# A nanobody against a DUF5678 domain protein, mutation by mutation

The starting design was a nanobody (VHH) that sat against a DUF5678 domain-containing protein from the Patescibacteria group, with CDR3 along a loop near the target's C-terminus and CDR2 reaching the adjoining helices. All structures and binding effects described here were computed rather than measured.

Target sequence: MTKYKKYFQEMRGANQEAFKQFRKIHDLFATDRVRYQDDFNREGQKIMEIIQEWEKRLCSRMEGGKNSVYSANLSEKFRNEIRSEFPKIDLVGVRLTFAA

Starting nanobody: QVQLVESGGGLVQAGGSLRLSCAASGRTFGIHALGWFRRAPGKEREFVATILWRAGITFYTDSVKGRFTISRDHAKNTVSLQMNSLRPEDTAVYYCAAQTGYGVLDTEEEYDYWGQGTRVTVSA

The two are predicted to dock like this:
């Protein structure tokens, strides 16, 4: 198990209810994006706030400004673990108008 | 809290190309989407293109699909709009805009921060 997978599992464990609810809407969204987009974004926003907090903690272990590129790479690896479980995570916040 | 500065506008003949750039500064951590809107003379401002800052997924209005390409550079905190096969109806002031909340991506009222605009003129 990679350190990023372990870190993701720790985040999920600390936020079990939120991730359980998000899993349900994530799977519904995968069947019908238009119908479930608003619910997906609402529950997804909660998840993204958690992810951003844990991402900040992960990056704050990187002292010194010259490691900003390394922090971005660390964040991307963490995000990749999330994508492996939630393939639609990058679509949180995607809303467009319908044709008039 | 977020400042946006556009550049790259100018005068070009129909069929030509321009590349617009938008530099973001300030508290950019929470940006969800960066995009471009344009206002033609006598018209309301309209959506052109936007990119999800983290995911890199792009969206375009129909009239620019295949001609315009939006891209982002995280290292420079910039978004670019490559505009090819330009037409006189593309003449407008182009505005960079940032959305920090999860709003509707092609609706200007859902964008929190705006640049001052850069003028693009396409002559026949």
């Amino acid at each position: 198990m990679t350190k990023y997978k372990k870190y993701f599992q720790e985040m999920r464990g600390a936020n079990q209810e939120a991730f359980k609810q998000f899993r349900k809407i994530h799977d519904l969204f995968a069947t019908d994006r238009v119908r479930y987009q608003d619910d997906f974004n609402r529950e997804g926003q909660k998840i993204m706030e958690i992810i951003q907090e844990w991402e900040k903690r992960l990056c704050s272990r990187m002292e010194g400004g010259k490691n900003s590129v390394y922090s971005a790479n660390l964040s991307e690896k963490f995000r990749n673990e999330i994508r492996s479980e939630f393939p639609k995570i990058d679509l949180v916040g995607v809303r467009l108008t319908f044709a008039a | 809290q977020v400042q946006l500065v556009e550049s790259g506008g100018g005068l070009v003949q129909a069929g030509g190309s321009l590349r617009l750039s938008c530099a973001a500064s300030g508290r950019t951590f929470g940006i969800h989407a960066l995009g471009w809107f344009r206002r033609a003379p006598g018209k309301e401002r309209e959506f052109v293109a936007t990119i999800l800052w983290r995911a890199g997924i792009t969206f375009y209005t129909d009239s620019v699909k295949g001609r315009f390409t939006i891209s982002r550079d995280h290292a420079k905190n910039t978004v670019s709009l490559q505009m090819n096969s330009l037409r006189p109806e593309d003449t407008a002031v182009y505005y960079c805009a940032a959305q920090t909340g999860y709003g509707v991506l092609d609706t200007e009222e859902e964008y929190d921060y705006w640049g001052q605009g850069t003028r693009v003129t396409v002559s026949a």

Numbering is sequential along each chain and follows no antibody scheme. In CDR3, binder L105 made a backbone-to-backbone hydrogen bond with target R95, V104 lay against target R95 and L96, and D106 hydrogen-bonded to target T97. Binder Y102 touched target Q45, M48, V92 and G93.

In CDR2, R54 formed a salt bridge with target E55, A55 and I57 rested on target D90, and F59 covered target V94 and L96. From CDR1, F29 met target Q52 and K56, while H32 hydrogen-bonded to the backbone of target G93. This design was the first reference, the running best on which each candidate was built and against which it was judged.

## H32R and I57Y

Combining H32R in CDR1 with I57Y in CDR2 was predicted to weaken binding, so the reference stayed. The histidine had bonded to target G93 and the isoleucine had touched target D90, but the candidate could not be placed reliably. A long, charged arginine may have fitted poorly against the target backbone, although either mutation could have been responsible.

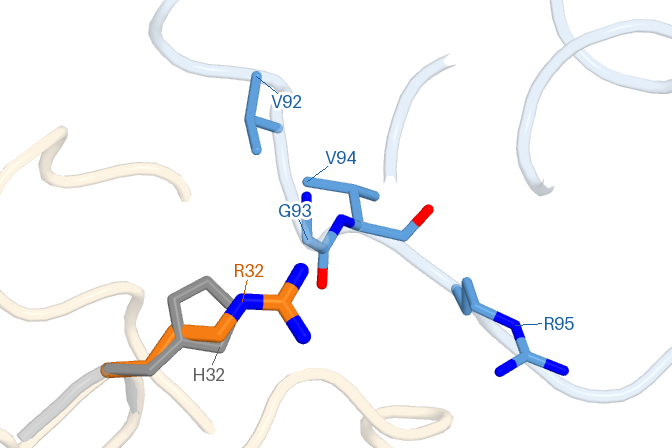
H32R near target V92 to R95, with the candidate laid onto the reference pose, the old side chain gray, the new one orange and target residues blue. Only one of the repeated predictions is pictured each time, with dashes for its possible hydrogen bonds; the description keeps to bonds found in a majority of the models.

## A55G and I57Y

With A55G and I57Y, both in CDR2, predicted affinity rose sharply, and this candidate became the reference. Binder Y57 reached target L91 as well as D90, while G55 only grazed target R83 and D90. Binder R54 gained a salt bridge with target E76, though it also neared the like charge of R83. In CDR1, F29 left target K56 and H32 lost its hold on target G93.

Glycine allows backbone shapes that alanine resists, so it may have let CDR2 settle with the broader tyrosine against the helix. The gain belonged to the pair, and both mutations were carried forward.

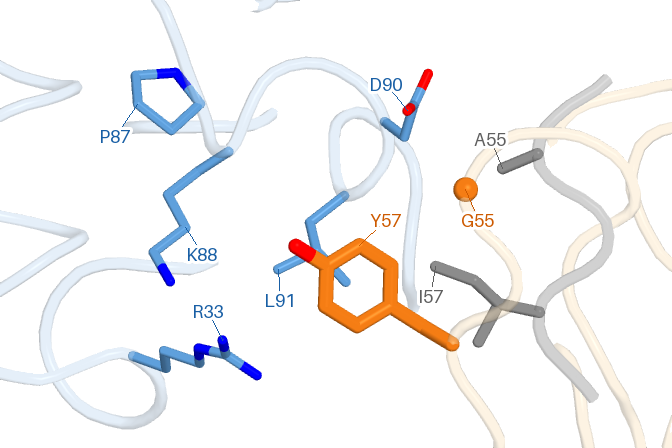
I57Y and A55G with target R33, P87, K88, D90 and L91.

## R54S and G55A

R54S, together with the reversion G55A, was strongly disfavored by the calculation. Binder R54 had paired with target E76 and lain along R79, and serine has neither the charge nor the reach to do the same. Alanine also put a methyl group back near target D90. With no dependable model of the complex, these remained possible causes only.

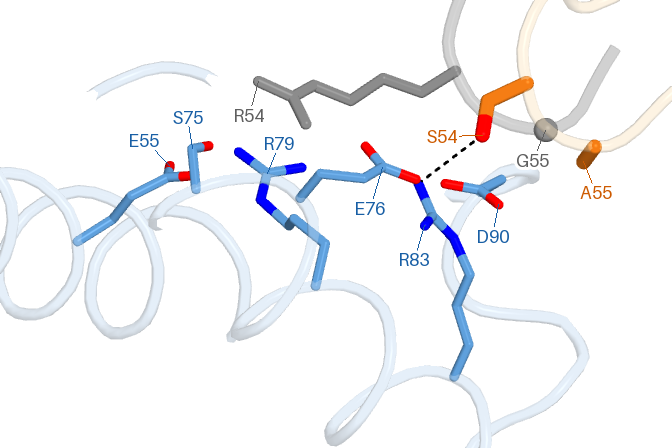
R54S and G55A with target E55, S75, E76, R79, R83 and D90.

## R54N and Y102D

Predicted binding was much weaker with R54N in CDR2 and Y102D in CDR3. The asparagine lost the salt bridge to target E76 and the packing against R79, and merely brushed R83 and D90. Binder D102 kept the contacts that tyrosine made in the reference, against target G93 and through a backbone hydrogen bond to R95. The visible loss was therefore at position 54, though exchanging a ring for a charge at 102 may have had its own cost.

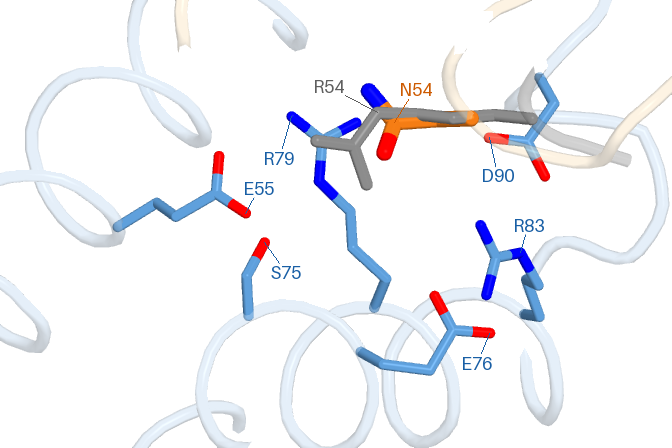
R54N among target E55, S75, E76, R79, R83 and D90.

## G103A and V104I

The neighboring CDR3 mutations G103A and V104I made predicted affinity fall steeply. Binder G103 had skimmed target G93 and R95, and V104 had rested against R95 and L96. No trustworthy arrangement emerged for the candidate. Each mutation added just one carbon, which suggested that this stretch had little spare room or depended on glycine's flexibility.

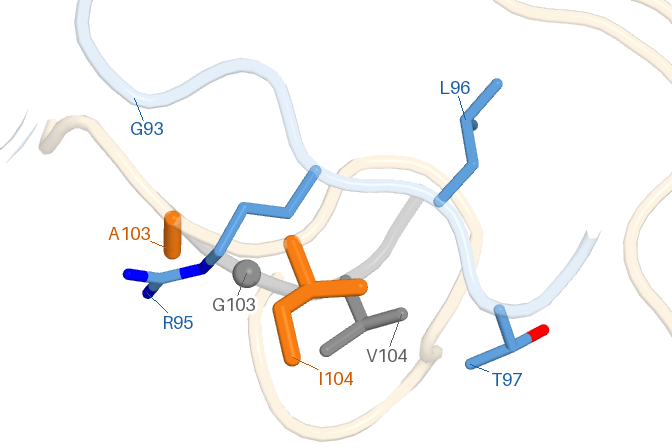
V104I and G103A beside target G93, R95, L96 and T97.

## Y57I and E110D

The CDR2 reversion Y57I, paired with E110D in CDR3, was predicted to weaken binding greatly. Isoleucine still touched target D90 and L91, while the shorter acid at 110 lost a marginal contact with target R95. Elsewhere, binder R54 lost its salt bridge to target E76 and moved away from R83.

New contacts from binder F29, Y102 and D106, to target E55, Q45 and F98 respectively, did not compensate. The tyrosine may have helped position CDR2 for the salt bridge, but its effect was not separated from that of E110D.

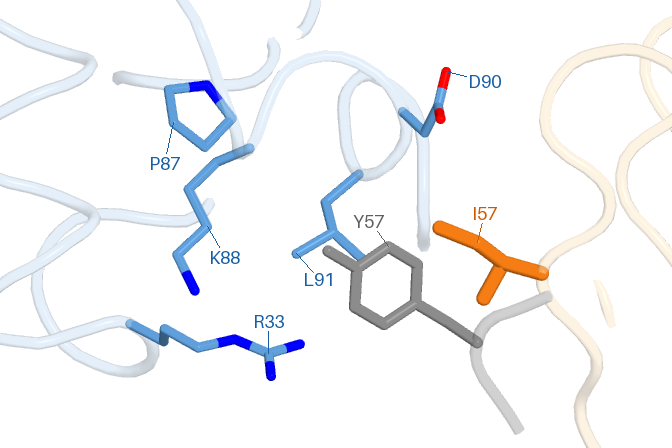
Y57I beside target R33, P87, K88, D90 and L91.

## G55A and V104T

The calculation heavily disfavored G55A in CDR2 combined with V104T in CDR3, and left the candidate's placement uncertain. In the reference, the glycine had lain just within reach of target R83 and D90, and the valine against target R95 and L96. Threonine resembles valine in shape but brings a hydroxyl that is costly to bury without a partner. That, or a stiffer CDR2, could have accounted for the result.

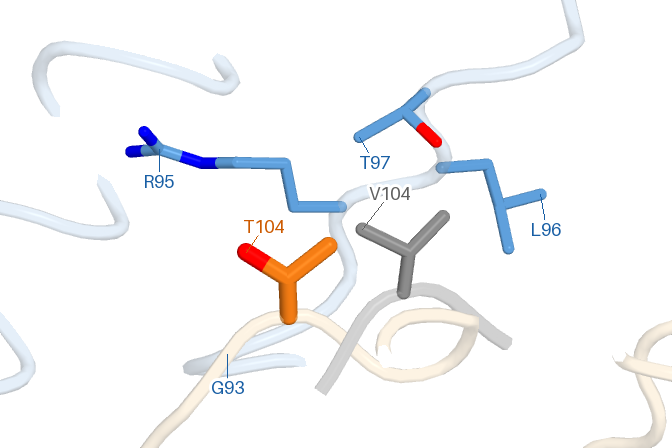
V104T next to target G93, R95, L96 and T97.

## R54S and Y57I

Predicted affinity dropped a long way when CDR2 carried R54S and Y57I. The pair removed both the arginine that met target E76 and R79 and the ring that covered target D90 and L91. The new contacts could not be read with confidence, but the smaller side chains plausibly left CDR2 with too little hold on the helices.

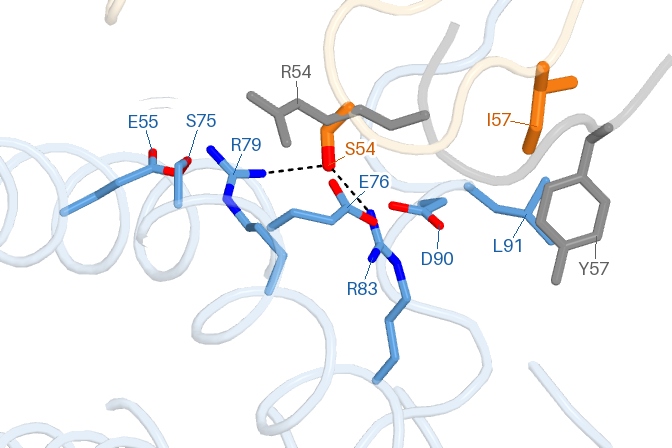
R54S and Y57I with target E55, E76, R79, R83, D90 and L91.

## F29L and D106Q

The candidate with F29L in CDR1 and D106Q in CDR3 had far weaker predicted binding and no well-defined position on the target. Binder F29 had no persistent contact in the reference, whereas D106 lay against target L96 and hydrogen-bonded to T97, including its backbone. Glutamine is longer and neutral and may not have reproduced that geometry. This made D106Q the likelier cause, although F29 could have been supporting CDR1 from within.

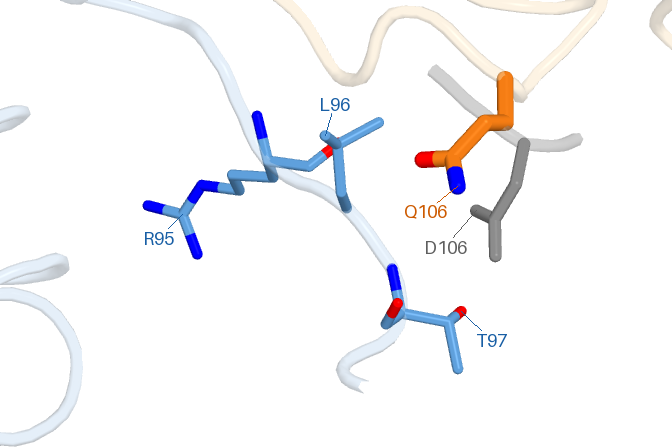
D106Q alongside target R95, L96 and T97.

## L34I and T107V

L34I in CDR1 and T107V in CDR3 were together predicted to strengthen binding, and both were kept in the new reference. Position 34 made no lasting target contact before or after, and valine at 107 grazed target T97 just as threonine had. These contacts did not explain the gain. An indirect effect on loop shape was possible, but neither mutation was tried alone.

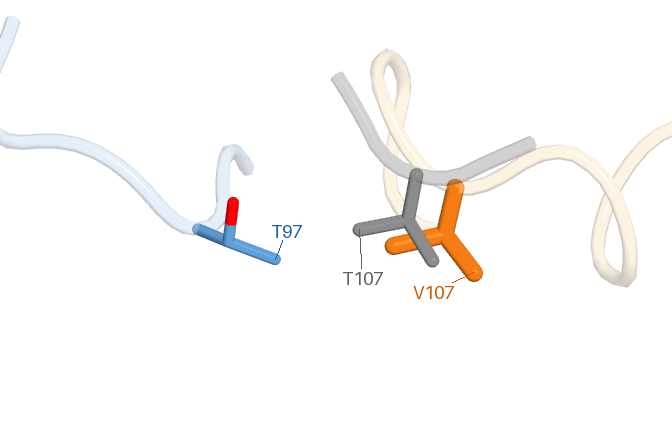
T107V beside target T97.

## L105D and D106Y

Introducing L105D and D106Y into CDR3 lowered predicted affinity severely against the updated reference. There, L105 lay across target V94 and L96, and D106 contacted target L96 through F98 while bonding to T97. The candidate yielded no credible complex. Aspartate at 105 would have set a charge against a hydrophobic patch, and tyrosine at 106 would have replaced a compact hydrogen-bond acceptor with a bulky ring.

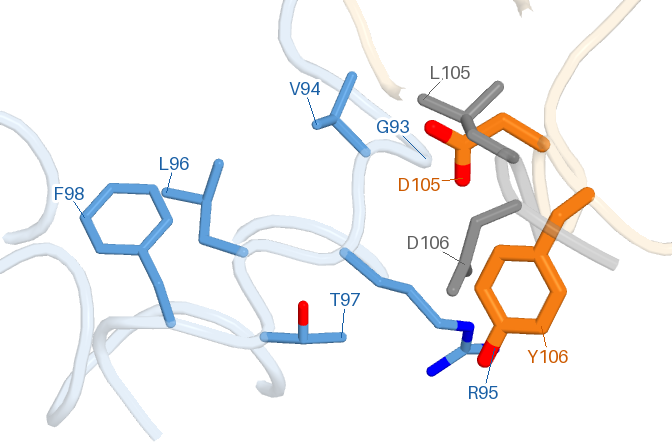
D106Y and L105D along target G93 to F98.

## Y102Q and L105I

Y102Q and L105I, both in CDR3, were disfavored by a wide margin. Glutamine stayed against target G93 and gained a hydrogen bond to Q45, but the backbone hydrogen bond to R95 was lost. Isoleucine preserved leucine's packing on target V94 and L96 and its backbone pairing with R95. The lost bond or ring at 102 may have mattered, as may the altered branching at 105, but such modest contact changes did not fully explain so large a drop.

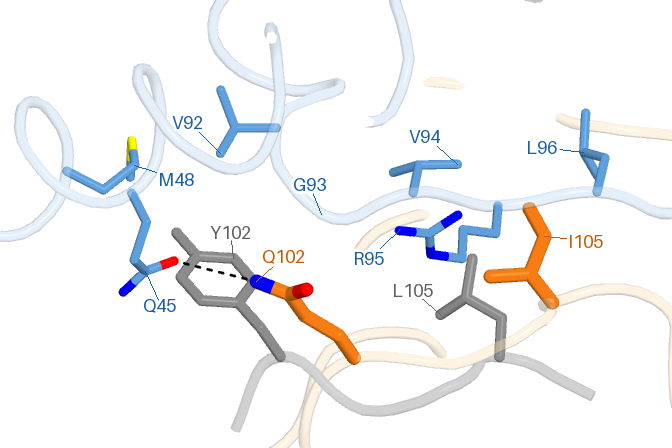
Y102Q and L105I with target Q45, M48 and V92 to L96.

## Y102G and V104T

Binding was predicted to be much weaker after the CDR3 mutations Y102G and V104T. Threonine kept valine's contacts with target R95 and L96, but glycine at 102 lost both the packing on G93 and the backbone bond to R95. In CDR2, binder R54 also lost its salt bridge to target E55, its hydrogen bond to S75 and its packing on R79, all present in this reference. The pair therefore seemed to disturb the seating of the nanobody well beyond CDR3.

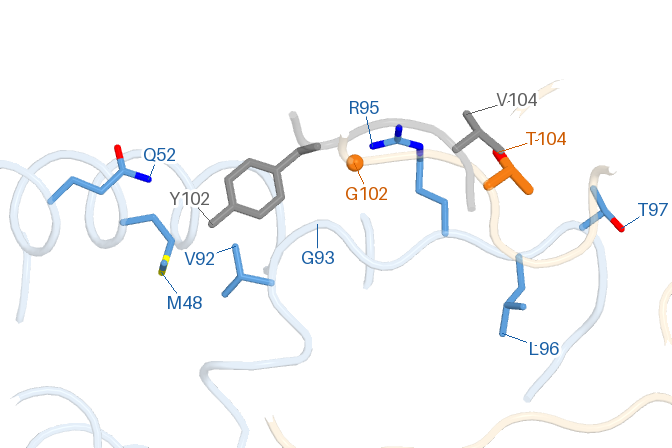
V104T and Y102G with target M48, Q52, V92, G93 and R95 to T97.

## H32N and L105V

With H32N in CDR1 and L105V in CDR3, predicted affinity fell far below that of the reference. Binder H32 had only brushed target V92 and G93, while L105 had spanned target V94 and L96. The shorter valine may have underfilled that patch, but the candidate's placement was too uncertain to confirm this or to exclude a role for H32N.

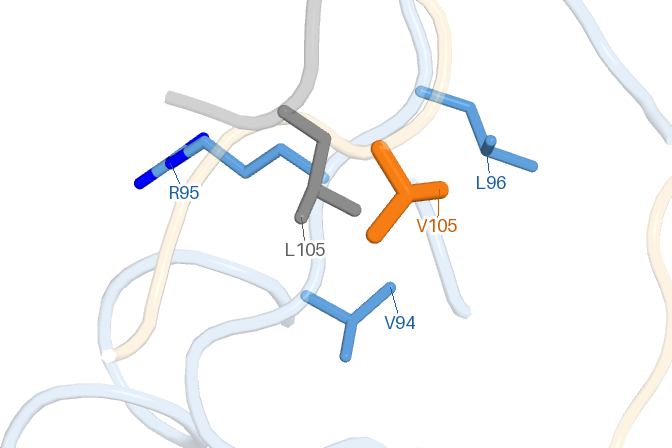
L105V facing target V94, R95 and L96.

## F59W and G103W

F59W in CDR2 and G103W in CDR3 were predicted to weaken binding drastically, and no reliable binding mode was found. Binder F59 had shared target V94 and L96 with binder L105, and G103 had passed lightly by target G93 and R95. Tryptophan could have crowded either site, especially where there had been no side chain at all.

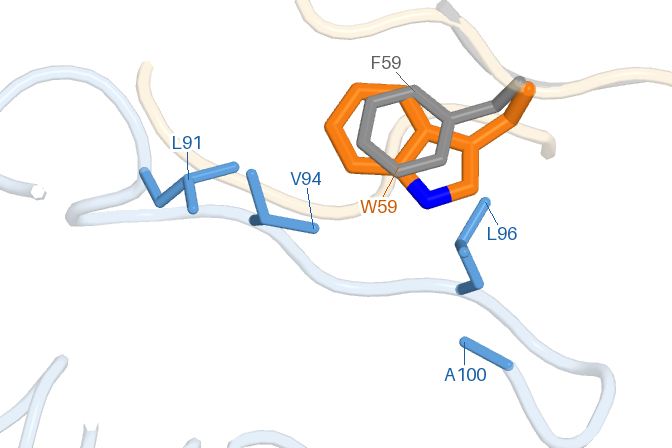
F59W laid onto the reference pose, with target L91, V94, L96 and A100.

## Y57K and D106S

The calculation strongly disfavored Y57K in CDR2 with D106S in CDR3. The tyrosine had covered target D90 and L91, and the aspartate had bonded to target T97. Lysine might in principle have paired with D90, but no convincing complex appeared. It lacks a flat face for L91, and serine may have been too short to keep the bonds to T97.

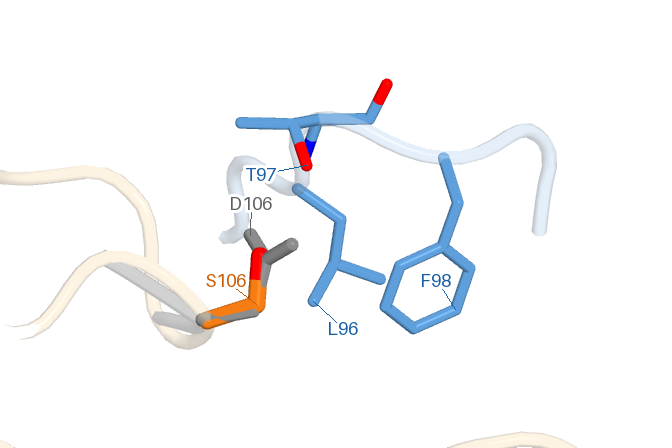
D106S laid onto the reference pose, with target L96, T97 and F98.

## The design with L34I, A55G, I57Y and T107V

The best design overall carried L34I, A55G, I57Y and T107V. Its predicted binding was far stronger than that of the starting design, and its interface was modelled with moderate confidence.

Final nanobody: QVQLVESGGGLVQAGGSLRLSCAASGRTFGIHAIGWFRRAPGKEREFVATILWRGGYTFYTDSVKGRFTISRDHAKNTVSLQMNSLRPEDTAVYYCAAQTGYGVLDVEEEYDYWGQGTRVTVSA

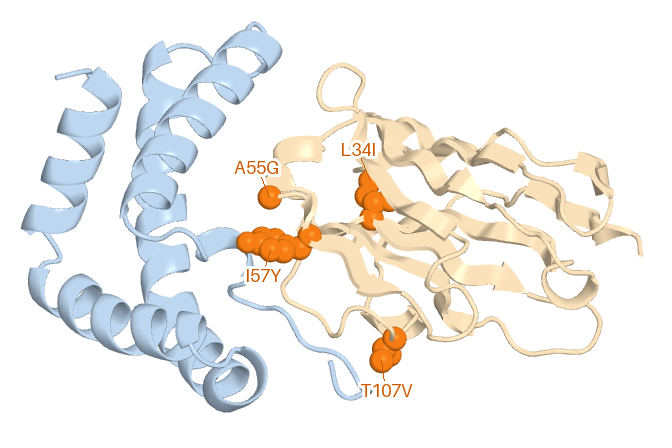
The whole final complex, with the target pale blue, the binder pale orange and the side chains changed from the start as orange spheres.

## What the predictions favored

Along the target's loop from G93 to F98, the predictions favored backbone hydrogen bonding flanked by hydrophobic side chains. Binder Y102 and L105 made the backbone bonds to target R95, while L52, F59, V104 and L105 between them covered target V94 and L96. Framework F47 met target F98, and the short carboxylate of binder D106 engaged target T97.

On the helices, the calculation preferred a long, positive side chain at binder position 54, where arginine reached target E55, S75 and E76 despite the nearby target R79 and R83. It also favored glycine at binder position 55 together with tyrosine at 57, whose ring lay over target D90 and L91.

Candidates were disfavored when they shortened binder R54, restored alanine at 55, removed the ring at 57 or 102, enlarged 59 and 103, or altered 104 to 106 even conservatively. Because every mutation came with a partner, these preferences for single positions remained inferences. Taken together, the predictions favored leaving the CDR3 stretch from Y102 to D106 intact and refining the residues around it.